Side-chain changes in a minibinder against a Fic family toxin

The target is the toxin component of a Fic family toxin-antitoxin system from Actinacidiphila glaucinigra, or possibly one domain of it.

Target sequence: MSNEQPDHLHLEVPWLLQLAEQITGDPQANDFGPLFAAVSRHSAVAMGRDVYGSLWLKAGALLETLSRLRTLEHSNRQFALMAAIAFLQVNGHSVNFPPKEAAILVRDVAEGDKSVVDAARALRDWAAT

Starting binder sequence: SSSQALQLLIYIFSSNNPKTKYRRFEKVFRAFLKSGSFKENPPILGALLFAAKYILKNSDGSDIDIEELVSNIETVAKAYKKSKQ

Predicted complex (target, then binder):
Amino acid sequence: MSNEQPDHLHLEVPWLLQLAEQITGDPQANDFGPLFAAVSRHSAVAMGRDVYGSLWLKAGALLETLSRLRTLEHSNRQFALMAAIAFLQVNGHSVNFPPKEAAILVRDVAEGDKSVVDAARALRDWAAT
Amino acid sequence: SSSQALQLLIYIFSSNNPKTKYRRFEKVFRAFLKSGSFKENPPILGALLFAAKYILKNSDGSDIDIEELVSNIETVAKAYKKSKQ
């Protein structure tokens, strides 16, 4: 009867690498360090509690980490957006993102003009529509 | 680390298609060559040697030049071992 989701489903590196294969050209990778860092960050627990306490904050942490670091030879900003959206989708949230606004958000996060919290707010607003 | 090595093996072997396994192996191996991480990650080097030998053993040999990749990995392993002396 209950439809509660007591735990968030976190992404793992093998799945993120499969996700990257969907990018046109299946880009080669420069460094897997950012992938392991993104996974550790969004799933981080301190003192028995999630460091990022909502799905939206976790998605923002994925977006920030992967947009600012060069995991792939190209398309890292697209990859970062794909990862954040996929995380929300596996956790039951379809996100209706306007493409131009999404590109602006990812750019602003990658360049340091927007924070994880800013990204989380935008993603939450897009899921509410 | 050993956890990271396992995750990369899961990625490589999560497909039943031999050509996909080979392509994933190449992506992983080339990324570690490019980043220079082999010196810092002996478990990953070991995992890549295992994956290369497994793929070679189970290849029909017609579509993949796995022997060159194994030779390259062994060359890197020798260089790493020599640098530790």
């Amino acid at each position: 009867m209950s439809n509660e989701q007591p735990d968030h489903l976190h992404l793992e590196v093998p799945w993120l690498l499969q996700l990257a294969e969907q990018i046109t050209g299946d880009p080669q990778a420069n460094d897997f360090g950012p992938l392991f860092a993104a996974v550790s960050r969004h799933s981080a627990v301190a003192m028995g509690r999630d460091v990022y306490g909502s799905l939206w904050l976790k998605a923002g942490a994925l977006l920030e980490t992967l947009s600012r670091l060069r995991t792939l030879e190209h398309s890292n900003r697209q990859f970062a957006l794909m990862a954040a959206i996929a995380f929300l989708q596996v956790n039951g949230h379809s996100v209706n993102f306007p493409p131009k606004e999404a590109a602006i958000l990812v750019r602003d996060v990658a360049e340091g003009d927007k924070s994880v919290v800013d990204a989380a707010r935008a993603l939450r607003d897009w899921a509410a529509t | 680390s050993s956890s990271q090595a396992l995750q990369l093996l899961i990625y490589i072997f999560s497909s039943n298609n031999p050509k996909t396994k080979y392509r994933r192996f190449e992506k992983v191996f080339r990324a570690f060559l490019k980043s220079g991480s082999f010196k810092e990650n002996p478990p990953i080097l070991g995992a890549l040697l295992f994956a290369a030998k497994y793929i070679l053993k189970n290849s029909d040999g017609s579509d993949i030049d796995i022997e060159e990749l194994v030779s390259n990995i062994e060359t890197v392993a020798k260089a790493y071992k020599k640098s530790k002396q």

Every structure and outcome described here is a computational prediction, and none comes from an experiment.

1. The change I10E, in the binder's first helix, is predicted to be advantageous. Isoleucine lies against P14 of the target, and glutamate keeps that contact, presumably through the methylene groups beneath its carboxylate. No new partner appears, so the contacts do not account for the gain. One possibility is that the position is partly exposed and suits a side chain that can touch the proline while offering a charged tip to water. This mutant becomes the incumbent, the design on which further changes are made.

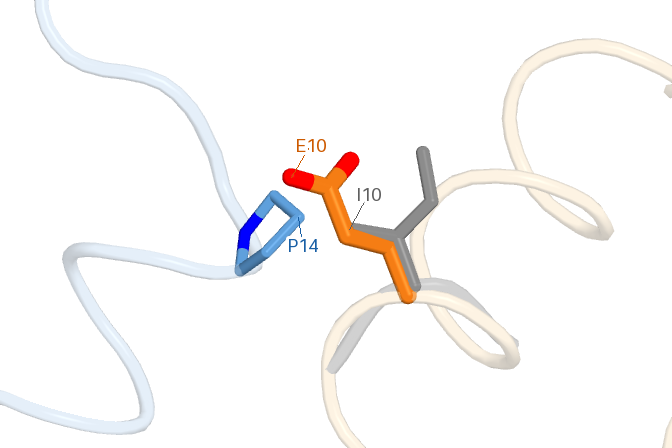
I10E beside target P14, with the old side chain in gray, the new one in orange and the target residue in blue. In every panel, a dashed line is a polar contact in that particular model; a bond that most other predictions lack is treated as absent in the text.

2. The double change Q4V/E10V is predicted to be damaging, and the incumbent stays. Each valine keeps its predecessor's partner on the target, F36 for position 4 and P14 for position 10, but the binder's L8 loses touch with F36. Valine is short, branches close to the backbone and is a poor helix former, so it may alter how the first helix sits. The cost cannot be assigned to either change alone.

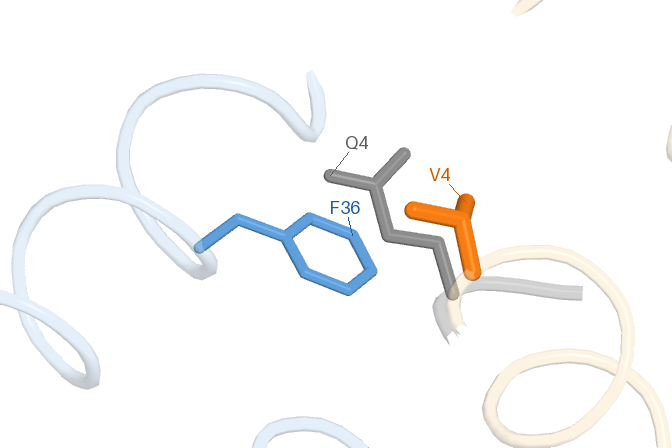
The Q4V change, shown with target F36.

3. Q4E is predicted to be tolerated, leaving the design about level with the incumbent, and is not adopted. Glutamate rests on target F36 just as glutamine does. The two have nearly the same shape, which suggests that this contact depends more on the length of the side chain than on whether it ends in an amide or an acid.

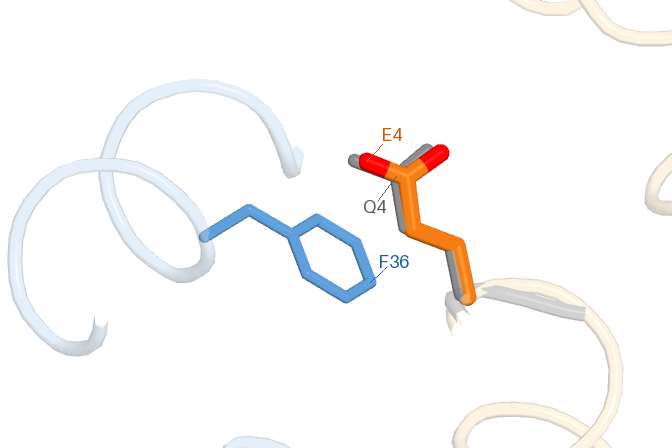
Q4E next to F36 of the target.

4. For Y11V/A31H, the predicted effect is severely damaging. In the incumbent, the binder's Y11 lies across target P14, L17, Q18 and E21 and forms a hydrogen bond with E21, while A31 in the second helix fits against target A29 and F32. The mutant cannot be placed reliably on the target and is discarded. Valine lacks the reach and the hydroxyl of tyrosine, and histidine may be too large for the space around alanine; either could be responsible.

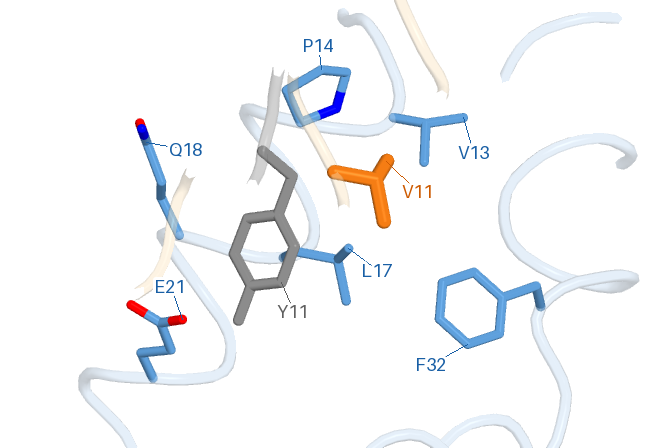
Y11V among target residues V13, P14, L17, Q18, E21 and F32.

5. R23Y, in the second helix, is predicted to be damaging and is not kept. The incumbent's arginine forms salt bridges with target E21 and D26. Tyrosine touches both and makes a hydrogen bond to D26, but it offers no opposite charge. Elsewhere, binder K27 gains a backbone hydrogen bond with target Q28, and binder K34 loses its salt bridge to target E73. The penalty may reflect weaker charge pairing overall, or a shift of the helix to accommodate the ring.

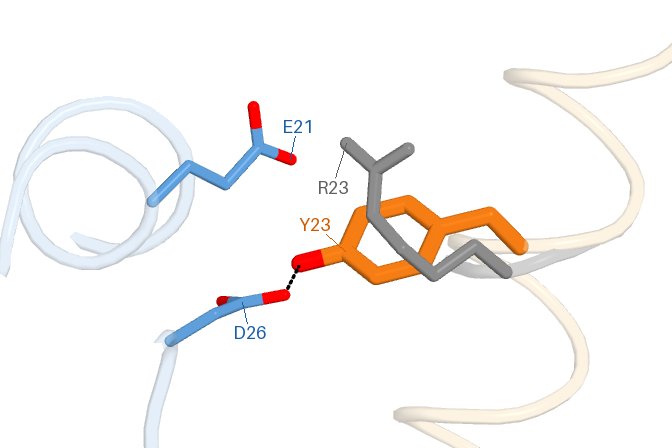
R23Y with target E21 and D26.

6. The mutant R30N/F38H is predicted to be tolerated, with no clear gain or loss. Binder position 30, in the second helix, only grazes target Q28 as either arginine or asparagine. The loop residue F38 leans on target F32, whereas histidine finds no lasting partner, and binder K34 gains packing against target N30. The loop contact thus appears dispensable, unless the new packing makes up for it. The incumbent is retained.

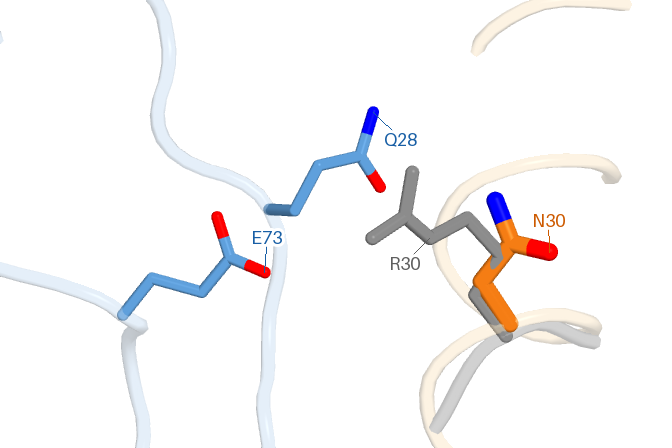
The R30N change, with target Q28 and E73 drawn.

7. With L8N/K34L, the prediction is of a strongly damaging effect, and neither change is carried forward. The incumbent's L8 sits against the rings of target F32 and F36, and its K34 makes a hydrogen bond to target N30 and a salt bridge to E73. No dependable bound arrangement emerges for the mutant. Both changes plausibly mismatch their surroundings, since one brings a polar amide to an aromatic patch and the other brings a hydrocarbon to polar partners, but their shares cannot be separated.

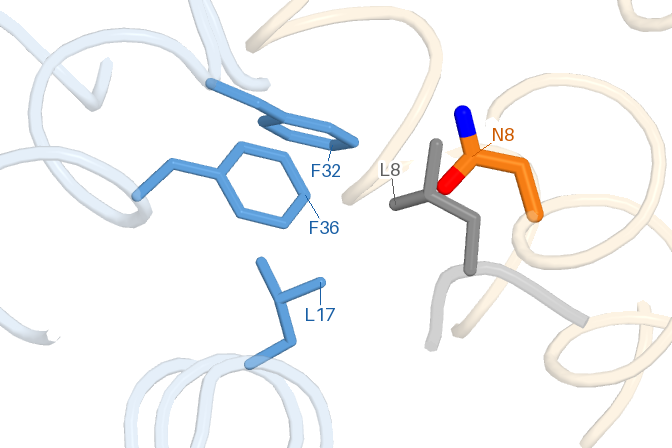
L8N, superimposed on the incumbent's pose, with target L17, F32 and F36.

8. I66R/E74K, a pair of changes in the fourth helix, is predicted to be advantageous. Neither position has a persistent contact with the target before or after, so the interface offers no direct explanation. Together the changes make the binder more positive, which could favor a site carrying acidic residues such as target E21, D26 and E73. An effect on the binder's own fold is also possible. Both changes join I10E in the new incumbent.

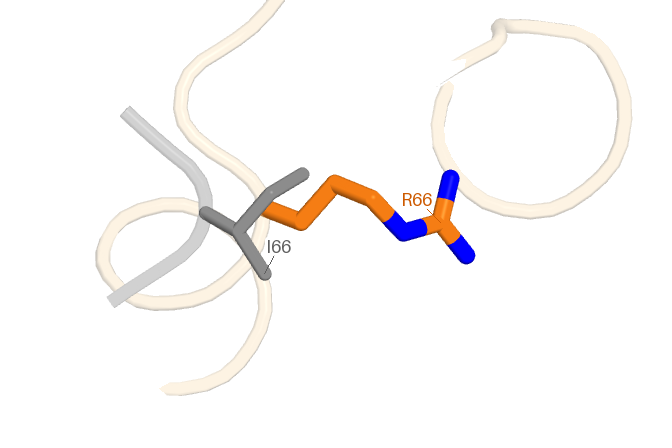
I66R, with no target residue near enough to be drawn.

9. R23K/S59A is predicted to be tolerated, and the incumbent stands. Lysine at binder position 23 does not maintain the salt bridge that arginine makes with target D26, and loop position 59 engages the target as neither serine nor alanine. The bridge seems to be expendable, perhaps because binder K27 also pairs with D26 and the new lysine preserves the local positive charge.

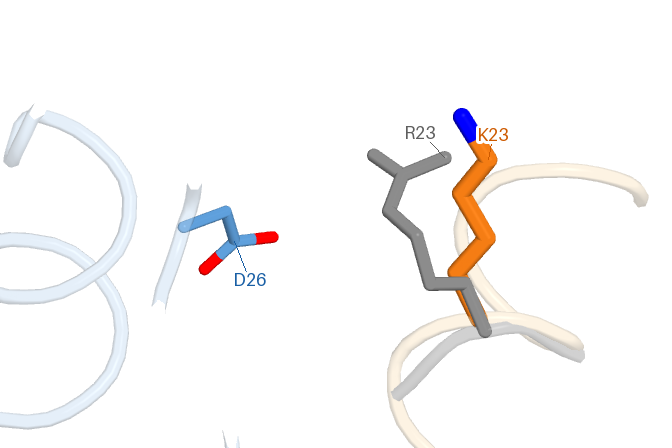
The R23K change and target D26.

10. In the third helix, F50E is predicted to be tolerated but brings no advantage, so it is left out. Neither the phenylalanine nor the glutamate holds a contact with the target. Exchanging an aromatic ring for an acid is chemically drastic, and the indifference suggests that this position has little part in the modelled recognition.

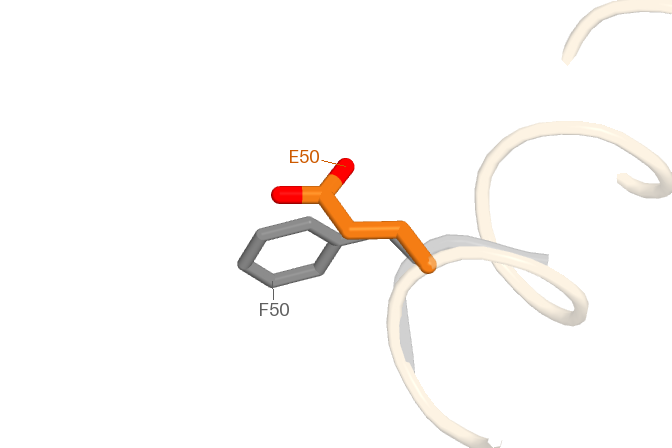
F50E, with no target residue within drawing range.

11. R23K on its own is predicted to be tolerated. The salt bridge to target D26 again disappears, this time with no second change that could conceal a cost. Set beside the result for R23Y, this suggests that position 23 is better served by a flexible, positive side chain than by an aromatic one, even when no direct ion pair forms. The incumbent keeps its arginine.

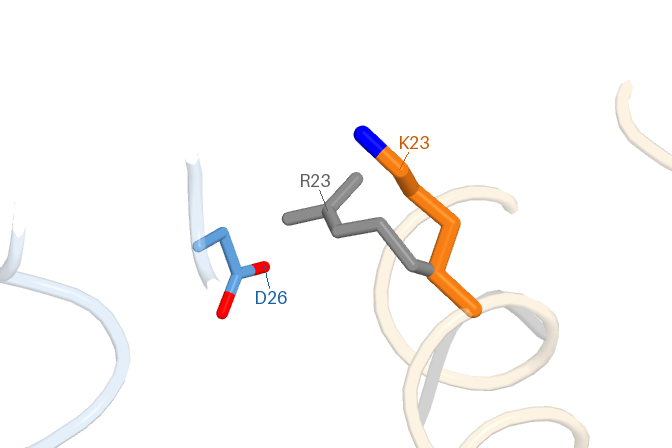
R23K shown with D26 of the target.

12. The charge reversal E26R, in the binder's second helix, is predicted to be tolerated and is not taken up. Neither side chain settles against the target, although binder R23 gains a salt bridge to target E21. Added positive charge therefore does not always help, which argues against reading the gain from I66R/E74K as a matter of net charge alone.

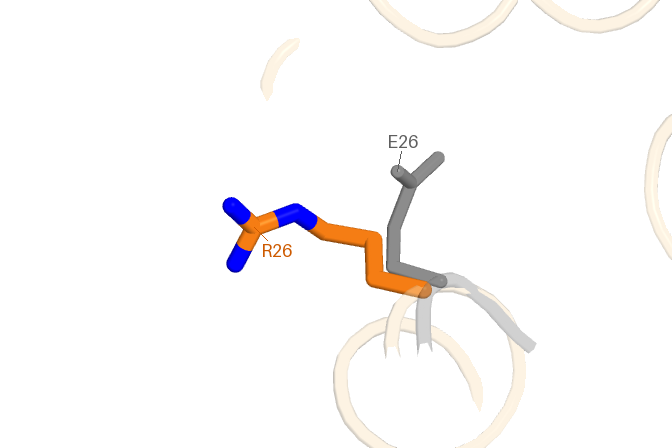
The binder's E26R change, with no target residue close enough to show.

13. Y11R/R23Y is predicted to be highly damaging, and the incumbent remains. The changes remove the tyrosine that covers target P14, L17, Q18 and E21 and the arginine that pairs with target D26, and the mutant's position on the target becomes uncertain. R23Y alone does less harm in an earlier incumbent, which points toward Y11R or the combination. Arginine could in principle pair with E21, but it is probably a poor substitute for a ring lying on proline and leucine.

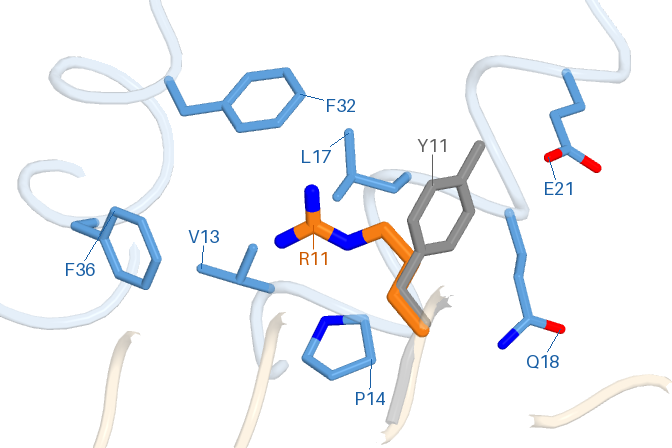
Y11R, overlaid on the incumbent's pose, with target V13, P14, L17, Q18, E21, F32 and F36.

14. The prediction for S71K is that it is tolerated, with little effect either way. This fourth-helix position has no stable partner on the target as serine or as lysine. Binder R23 again picks up a salt bridge to target E21, and again no benefit follows. The change is not retained.

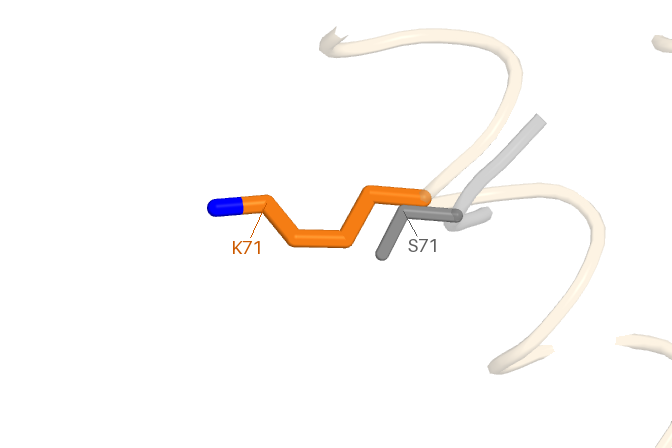
S71K, with no target residue lying near enough to appear.

15. Q7Y, in the first helix, is predicted to be severely damaging and is rejected. The incumbent's glutamine lies against target P14 and forms a hydrogen bond with the backbone of target V13. Tyrosine keeps the proline contact but loses the hydrogen bond, and binder S35 in the second helix parts from target D31. Because a backbone group has little freedom to move toward a new partner, a likely reading is that glutamine has the length and geometry to meet it, while the bulkier ring misses it and disturbs the seating of the binder.

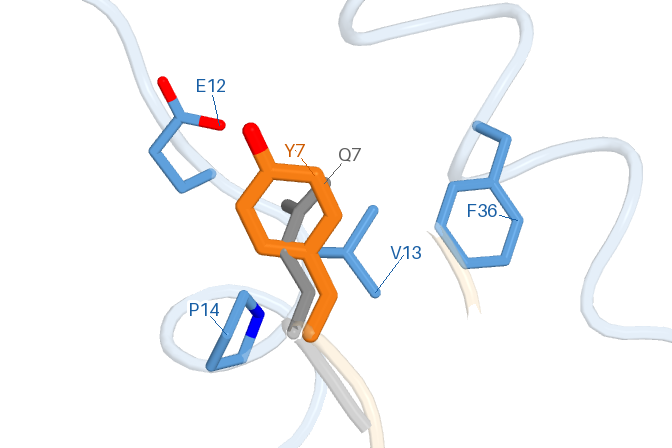
Q7Y with target E12, V13, P14 and F36.

16. The mutant L8N/S35T is predicted to be strongly damaging and is set aside. In the incumbent, L8 meets target F32 and F36, and S35 touches target D31; the mutant yields no trustworthy model of the complex from which to read new contacts. Both mutants containing L8N fare very badly, which implicates the loss of leucine from the aromatic patch. L8N is never tested alone, however, so a contribution from threonine cannot be excluded.

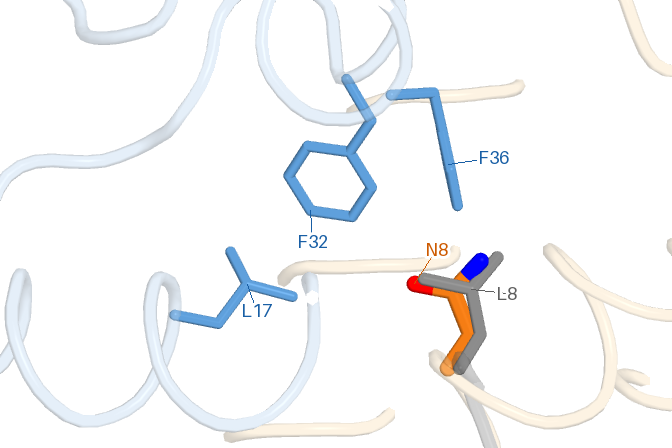
L8N placed on the incumbent's pose, beside target L17, F32 and F36.

The best design overall is I10E/I66R/E74K, which is predicted to improve on the starting binder and has a confidently modelled interface.

Final binder sequence: SSSQALQLLEYIFSSNNPKTKYRRFEKVFRAFLKSGSFKENPPILGALLFAAKYILKNSDGSDIDREELVSNIKTVAKAYKKSKQ

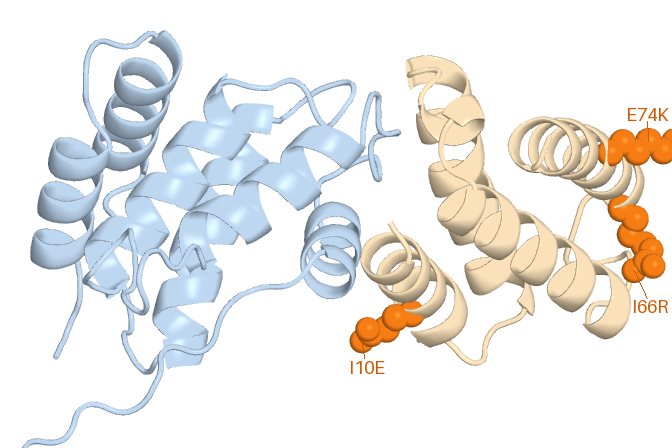
The whole final complex, with the target in pale blue, the binder in pale orange and the side chains that differ from the start as orange spheres.

The predictions favor a binder whose first two helices cover the target's nonpolar surface at P14, L17, F32 and F36. On the first helix, they favor glutamine at position 7 to reach the backbone of target V13, leucine at 8 against the phenylalanines, and tyrosine at 11 to combine broad packing with a hydrogen bond to target E21. The case for Q7 rests on a single change, whereas those for L8 and Y11 are inferred from double mutants. Glutamate is preferred to isoleucine at position 10, and position 4 accepts glutamine or glutamate.

On the second helix, the binder's V28, A31 and F32 gather around target F32, while R24, K27 and K34 pair with target E21, D26 and E73, respectively; none of these binder residues is varied alone. Position 23 accepts arginine or lysine. Away from the interface, R66 and K74 are favored as a pair for reasons the contacts do not reveal, and the other changes tried there make little difference. The predictions argue against tyrosine at 7 or 23 and, less directly, against asparagine at 8, loss of the ring at 11, and valines at 4 and 10 together. Histidine at 31, leucine at 34 and threonine at 35 also call for caution, since each appears only in a double mutant predicted to be strongly damaging.